Substitutions in an antibody against a Bradyrhizobium DUF6894 protein

The antibody Fv covers a surface of the Bradyrhizobium DUF6894 domain-containing protein where a helix, bearing both charged and hydrophobic side chains, lies beside strands and loops. All structures and binding effects described here are computed, not measured.

Target sequence: MARFYFNLAGKQNVDDPGGLAFEDELQAFRAAERLAKDLASAQPLLRGTTCVVVTRRDRGEAYYVGV

Starting antibody: VH: QVQLVQSGAEVKKPGASVKVSCKAFGYTYDFSYNHWVRQAPGQGLEWVGWIHSTFPITKYAQKFQGRVTMTRDTSISTAYMELSRLRSDDTAVYYCAREVLAYPGGTLDVWGQGTMVTVSS VL: DIQMTQSPSSVSASVGDRVTIACRASQDIGFELNWYQQRPGKAPQLLIYAASRLHSGVPSRFSGSGSGTDFTLTINSLQPEDFATYYCQQDKSSTWTFGGGTKLEIK

This is the structural model for those sequences.
């Protein structure tokens, strides 16, 4: 289990203060894809201008999912 | 352990509004989608909608579109559901529930105790 | 909306029996079907997700099967605590729906 953070970056910038625990990066990436889809549906102006950025505080890597 | 505690029972007249609260306890910030599900006396479960814990985005069942508003106060880890223009068939227990994001698909693993809302004519 | 139809609406059974409860979706939902147990006076509890996968802590006497439109929940060797109402729920659509429930009563 590791804690992953789901931030917005681009036209709208929002930091995730709490994150969520997942067993691995694949589960976290699937959650980010779900969130990106929900954001795109709810706020269409974010499409093509904003990403969900998935991070772990114990690693330097970031993964990007386009809204 | 995550726990959801809801506000107390409400009695309303037709045409009024009701606002039910759902406070999350346990690990902060791991509550991402808050769902509302209602159950009329002796009846089945009916999904009302969800609000995201971090972002102000919502999804409502079509039946409730225009009458339901879901909000959240992140400073106190509390979600709210407001239902307006109440009628007698809105009498139900209203549950809040947390979605399990680690599972594929969407499932509700943690439920509040329920809030009875009675709309008396 | 995707309509979920459960059958039977109620069933009477004895401790030790095997019970099968059906759930039918109005359109193909793949494996995106979940099962909940609700004991009288209590909030629902998750039993099964993704049609056949047991939620953590659920006894192995519970099993789920099916895909597409036809799904079943099976309880092997009923225990006294299994007398409850069971609901299916689809998550294929962004608008979730529940079945009407199946009440399992002790004979």
């Amino acid at each position: 289990m590791a804690r992953f953070y789901f931030n917005l970056a681009g036209k709208q910038n929002v930091d995730d203060p709490g994150g969520l625990a997942f067993e691995d990066e694949l589960q976290a990436f699937r959650a980010a894809e779900r969130l990106a889809k929900d954001l795109a549906s709810a706020q269409p102006l974010l499409r093509g201008t904003t990403c969900v950025v998935v991070t772990r505080r114990d690693r330097g890597e970031a993964y990007y999912v386009g809204v | 352990q995550v726990q959801l505690v809801q506000s107390g029972a409400e009695v309303k007249k037709p045409g009024a509004s009701v606002k039910v609260s759902c406070k999350a306890f346990g690990y902060t910030y791991d509550f991402s989608y808050n769902h509302w599900v209602r159950q009329a006396p002796g009846q089945g479960l009916e999904w009302v909608g969800w609000i995201h814990s971090t972002f102000p985005i919502t999804k409502y069942a079509q039946k409730f579109q225009g009458r339901v508003t879901m909000t959240r106060d992140t400073s106190i880890s509390t979600a709210y559901m407001e239902l307006s223009r109440l009628r007698s068939d809105d009498t139900a227990v209203y549950y809040c529930a947390r979605e399990v994001l680690a599972y594929p698909g969407g499932t509700l693993d943690v439920w509040g105790q329920g809030t009875m809302v009675t709309v008396s004519s | 909306d995707i309509q979920m139809t459960q059958s039977p609406s109620s069933v009477s059974a004895s401790v030790g029996d095997r019970v099968t409860i059906a759930c039918r979706a109005s359109q193909d939902i793949g494996f995106e079907l979940n099962w909940y147990q609700q004991r009288p006076g209590k909030a629902p509890q998750l039993l099964i997700y993704a049609a056949s996968r047991l939620h953590s802590g659920v006894p192995s006497r519970f099993s789920g099967s099916g895909s597409g439109t036809d799904f079943t929940l099976t309880i092997n060797s009923l225990q006294p605590e299994d007398f409850a109402t069971y609901y299916c729920q689809q998550d294929k659509s962004s608008t979730w729906t529940f079945g009407g429930g199946t009440k399992l009563e002790i004979k």

HC and LC mark the antibody's heavy and light chains, and unmarked residues belong to the target. Numbering is sequential along each chain. Each step modifies the current lead, initially the starting antibody.

1. What does HC Thr54Asn do in CDR-H2, where the threonine grazes Asp16? Predicted affinity is about the same, and the current lead stays. The asparagine brushes Asp16, Gly19 and Leu20, apparently too lightly to matter.

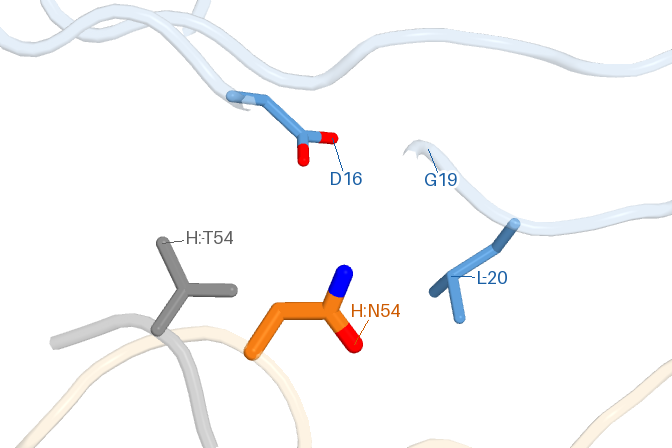
HC Thr54Asn is shown near Asp16, Gly19 and Leu20, with the old side chain gray, the new one orange and target residues blue. In every panel, a dashed line is a polar contact in that particular model; the text follows the consensus of the predictions, so the two can differ.

2. How does HC Tyr29Ser/Tyr33His/Leu101Asn fare? HC Tyr29 skims Gly18, Gly19 and Leu20, HC Tyr33 lies against Arg34 and hydrogen-bonds to Asp38, and HC Leu101 rests on Phe22. Predicted affinity is far lower, and the set is dropped. No reliable binding arrangement emerges, so lost hydrophobic and aromatic surface is only a plausible cause.

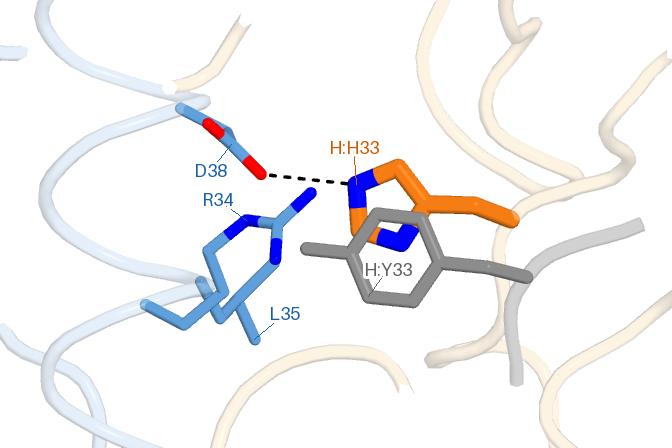
HC Tyr33His is shown with Arg34, Leu35 and Asp38.

3. What if the same residues, with the same contacts, undergo HC Tyr29Met/Tyr33Leu/Leu101Val? This is predicted to weaken binding greatly and is discarded. Again the antibody cannot be placed with confidence. Hydrophobicity alone seems insufficient, though no single substitution can be blamed.

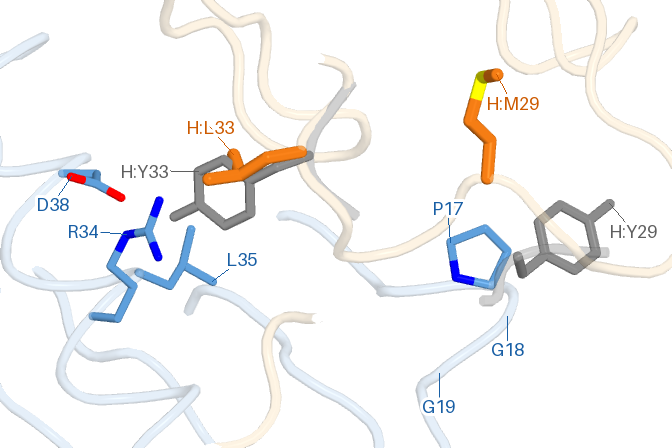
HC Tyr29Met/Tyr33Leu is overlaid on the earlier pose, beside Pro17, Gly18, Gly19, Arg34, Leu35 and Asp38.

4. What follows from HC Thr54Asn/Phe55Tyr/Gly106Ala? HC Thr54 grazes Asp16, HC Phe55 sits among Leu8, Val14, Leu35 and Leu39, and HC Gly106 has no lasting contact. Predicted affinity is higher, and this becomes the current lead. HC Asn54 hydrogen-bonds to Asp16, HC Ala106 brushes Arg34, and HC Leu101 reaches Arg30. HC Tyr55 nestles against Phe6, Leu8, Val14 and Leu35 and hydrogen-bonds to the Phe6 backbone. Tyrosine may suit this hydrophobic patch by also satisfying a backbone polar group, but its contribution is not isolated.

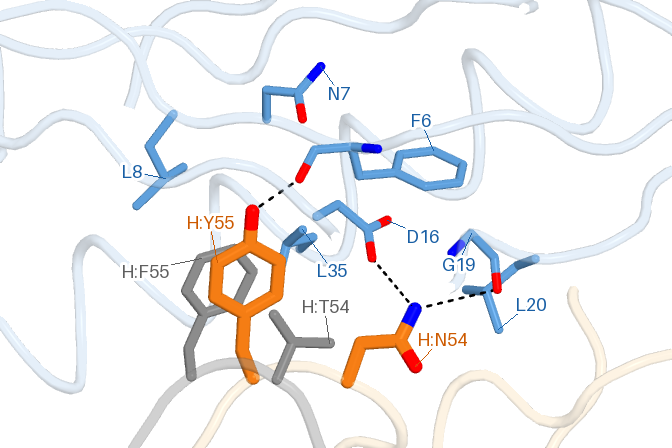
HC Thr54Asn/Phe55Tyr is shown with Phe6, Asn7, Leu8, Asp16, Gly19, Leu20 and Leu35.

5. What does HC Tyr33His do alone, replacing the CDR-H1 ring that lies across Arg34 and Asp38? It is predicted to weaken binding, so tyrosine stays. Histidine keeps the Arg34 contact and the hydrogen bond to Asp38 but no longer presses against Asp38, suggesting that the larger ring's fit matters beyond the bond.

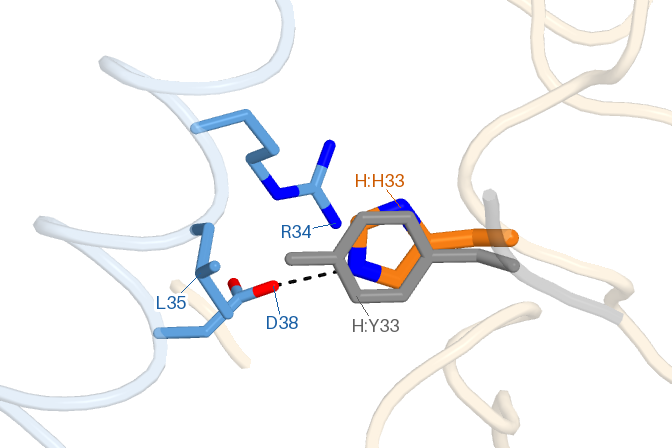
HC Tyr33His appears beside Arg34, Leu35 and Asp38.

6. How does HC Glu99Asp, which shortens the CDR-H3 side chain salt-bridged to Arg34, affect binding? Predicted affinity is higher, and the substitution is kept. The salt bridge persists while the antibody shifts: HC Phe31 gains Phe6, Asp16 and Leu20, HC Ile57 leaves Asp38, and HC Leu101 leaves Arg30. The shorter acid probably allows a better seating while still pairing with the arginine.

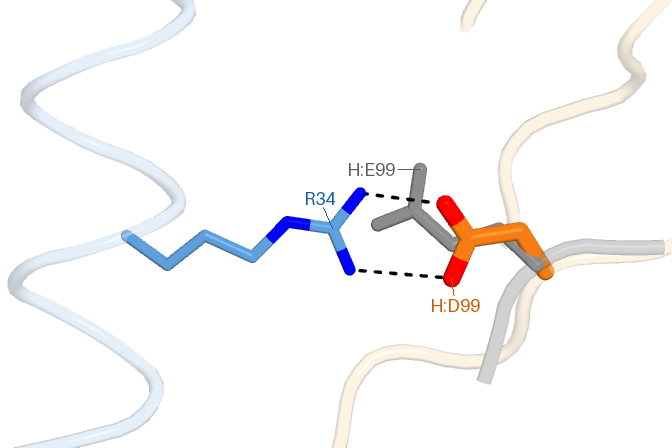
HC Glu99Asp is shown with Arg34, the old antibody overlaid on the new pose.

7. What about HC Thr58Ala/Gly105Ser, where the threonine just reaches Ala42 and the glycine has no stable target partner? Predicted affinity is lower, and the pair is set aside. The contacts are unchanged and do not explain the loss.

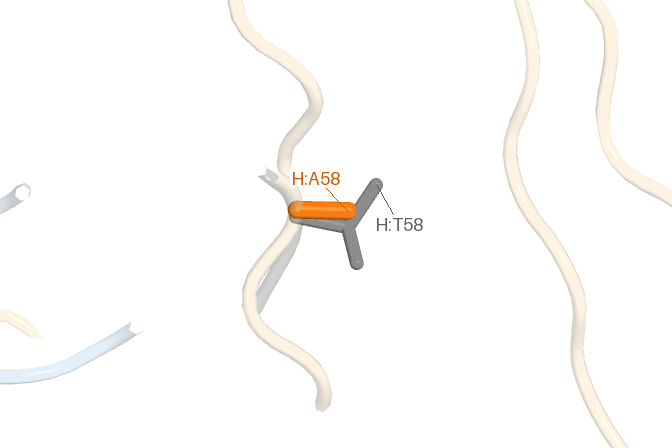
HC Thr58Ala is shown, with no target residue close enough to draw.

8. What comes of HC Phe31Gly/Ile57Val/Thr58Ala? HC Phe31 lies against Phe6, Asp16, Leu20 and Leu35, HC Ile57 meets Leu39, Ala42 and Gln43, and HC Thr58 grazes Ala42. The set is predicted to strengthen binding and is carried forward. HC Gly31 only skims Leu20, HC Val57 keeps Leu39 and Gln43, and HC Ala58 still grazes Ala42, onto which HC Trp50 and HC Lys59 now settle. Smaller side chains may let the antibody approach the helix end, though none earns individual credit.

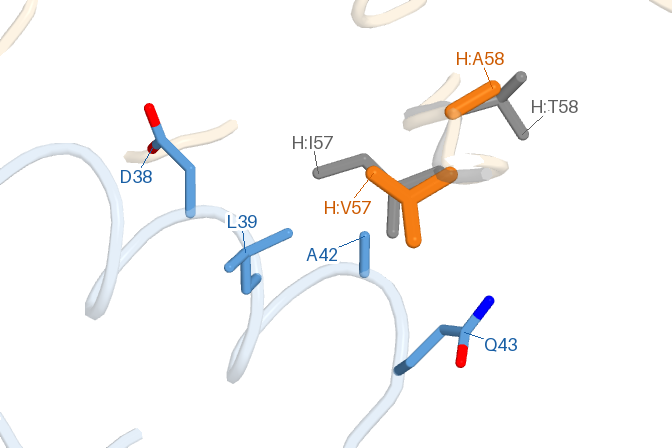
HC Ile57Val/Thr58Ala is shown with Asp38, Leu39, Ala42 and Gln43.

9. Does HC Asn34Thr matter, at a CDR-H1 position with no persistent target contact? Predicted affinity hardly moves, and asparagine stays. Threonine does not engage the target either, which probably explains the tie.

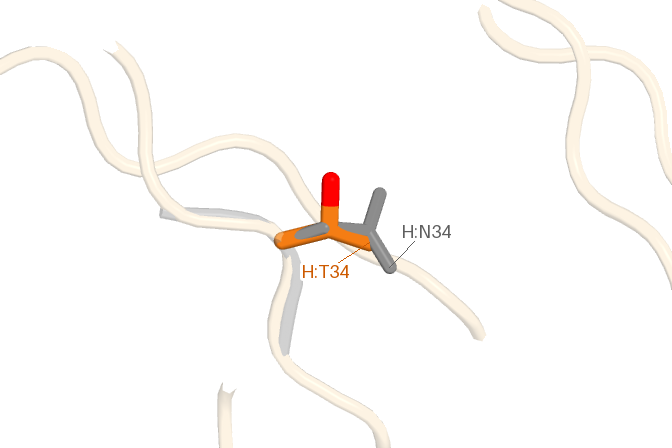
HC Asn34Thr is shown, with no target residue near enough to include.

10. How does HC Tyr33Trp/Tyr55Arg perform together with LC Asp91Lys? HC Tyr33 holds Arg34 and Asp38, HC Tyr55 bonds to the Phe6 backbone from the hydrophobic patch, and LC Asp91 brushes Lys37. Predicted affinity is much lower, and the current lead stands. No trustworthy pose results. Possible causes are crowding by tryptophan, a charge among hydrophobic residues, and repulsion from Lys37.

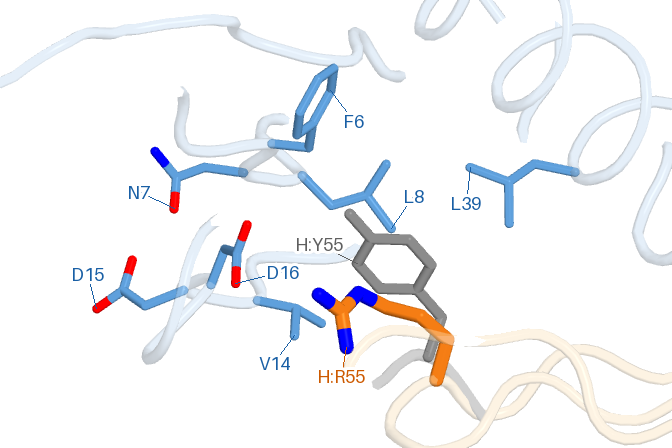
HC Tyr55Arg is overlaid on the earlier pose, among Phe6, Asn7, Leu8, Val14, Asp15, Asp16 and Leu39.

11. What happens with HC Asp30Thr and LC Gly30Ser, where the aspartate rests on Pro17 and the glycine lacks a regular contact? The pair is predicted to strengthen binding and joins the current lead. HC Thr30 keeps Pro17, HC Thr28 gains Gly18, and LC Ser30 remains unengaged. Removing a negative charge near Asp15 and Asp16 may help CDR-H1 settle on this loop, although neither substitution is tested alone.

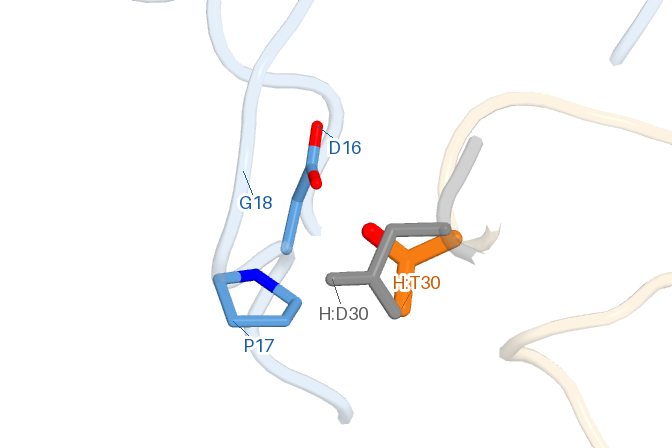
HC Asp30Thr is shown with Asp16, Pro17 and Gly18.

12. What is the effect of HC Asp99Glu/Ala102Ser, where the aspartate pairs with Arg34 and the alanine skims Phe22 and Ala31? Predicted affinity is far lower, so neither is kept. The salt bridge survives, but HC Ser102 has no stable contact, and HC Thr28, HC Thr30 and HC Trp50 lose Gly18, Pro17 and Ala42, respectively. The longer acid may unseat distant parts of the interface.

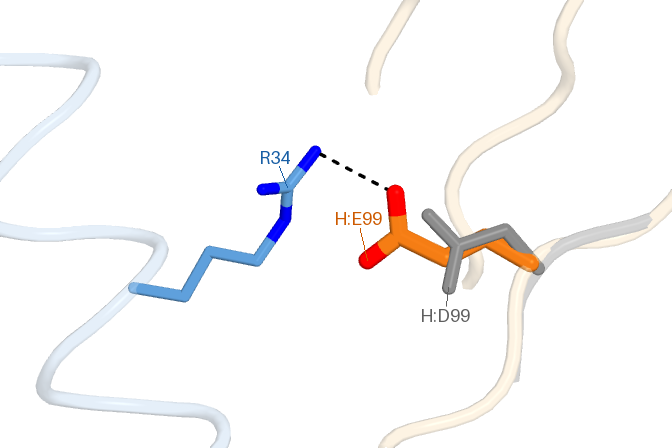
HC Asp99Glu is shown with Arg34, the old antibody superimposed on the new pose.

13. What does HC His52Phe/Pro56Asn bring alongside LC His55Glu? HC His52 grazes Leu35, HC Pro56 brushes Gln12 and Gln43, and LC His55 has no lasting contact. Predicted affinity is similar, and the current lead remains. HC Phe52 presses on Leu35, HC Asn56 skims Gln43, and LC Glu55 stays unengaged. HC Thr28 loses Gly18 and HC Asn54 loses a hydrogen bond to the Asp15 backbone, perhaps offsetting the added packing.

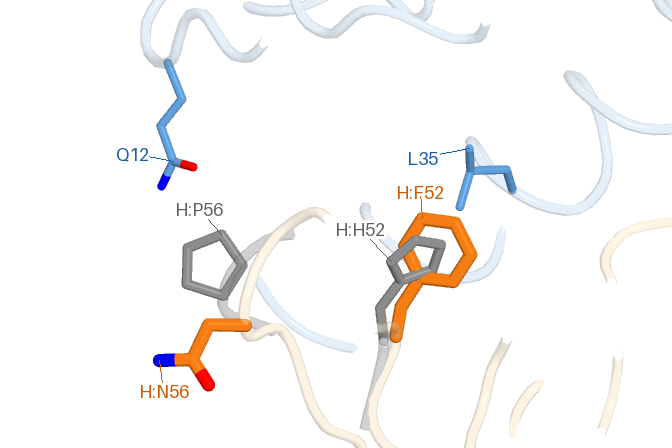
HC His52Phe/Pro56Asn is shown with Gln12 and Leu35.

14. How does HC Ala102Ser behave alone, where alanine lightly meets Phe22 and Ala31? Predicted affinity is essentially unchanged, and alanine stays. Serine makes the same faint contacts, which points to HC Asp99Glu as the main cause of the loss in step 12.

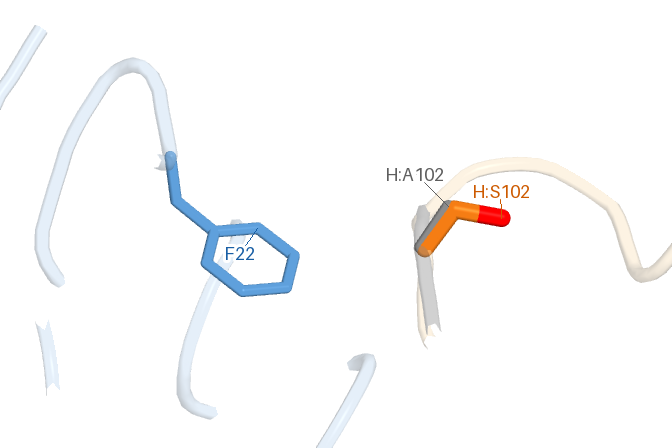
HC Ala102Ser is shown beside Phe22.

15. What results from HC Thr28Asn/His52Phe/Pro56Asn? HC Thr28 rests on Gly18, HC His52 grazes Leu35, and HC Pro56 skims Gln12 and Gln43. Predicted affinity stays about level, and the set is not adopted. HC Asn28 hydrogen-bonds to the Gly19 backbone and HC Phe52 leans on Leu35, but HC Asn56 disengages and HC Trp50 loses Ala42. Gains and losses may cancel.

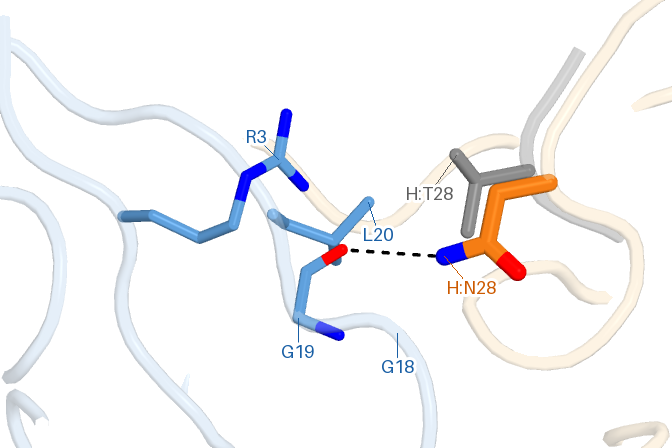
HC Thr28Asn is shown with Arg3, Gly18, Gly19 and Leu20.

The best design overall comes from step 11, with a confidently modelled interface and far higher predicted affinity than the start. It carries HC Asp30Thr/Phe31Gly/Thr54Asn/Phe55Tyr/Ile57Val/Thr58Ala/Glu99Asp/Gly106Ala and LC Gly30Ser.

Final antibody: VH: QVQLVQSGAEVKKPGASVKVSCKAFGYTYTGSYNHWVRQAPGQGLEWVGWIHSNYPVAKYAQKFQGRVTMTRDTSISTAYMELSRLRSDDTAVYYCARDVLAYPGATLDVWGQGTMVTVSS VL: DIQMTQSPSSVSASVGDRVTIACRASQDISFELNWYQQRPGKAPQLLIYAASRLHSGVPSRFSGSGSGTDFTLTINSLQPEDFATYYCQQDKSSTWTFGGGTKLEIK

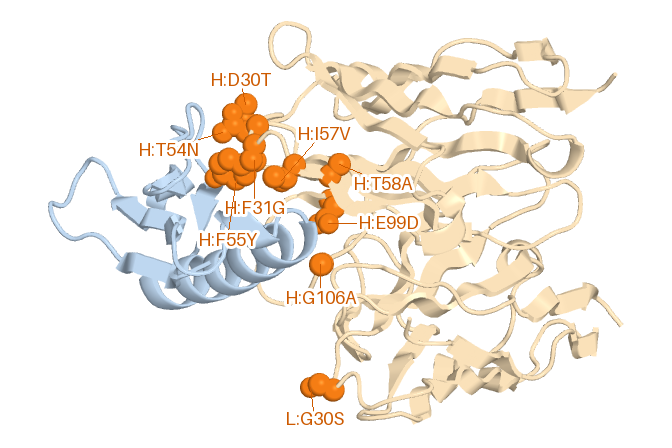
The whole final complex is shown with the target pale blue, the antibody pale orange and side chains that differ from the start as orange spheres.

What does this target want from a binder? Along the helix, the predictions favor tyrosine at HC 33 against Arg34 and Asp38, and the short acid aspartate at HC 99 paired with Arg34. In the patch of Leu8, Val14, Leu35 and Leu39, they favor an aromatic ring at HC 55, where tyrosine also bonds to the Phe6 backbone. Hydrophobic HC Leu101 covers Phe6, Leu20, Ala31 and Leu35, while HC Trp50, HC Val57, HC Lys59 and LC Ser94 hold the stretch from Asp38 to Gln43. Small, neutral polar residues at HC 28, 30 and 54 meet the loop from Asp15 to Gly18.

The predictions argue against histidine at HC 33, glutamate at HC 99, and combinations that replace HC Tyr33 along with HC Tyr55 or HC Leu101. Keeping a salt bridge or adding a contact does not ensure higher predicted affinity, because contacts elsewhere can be lost at the same time.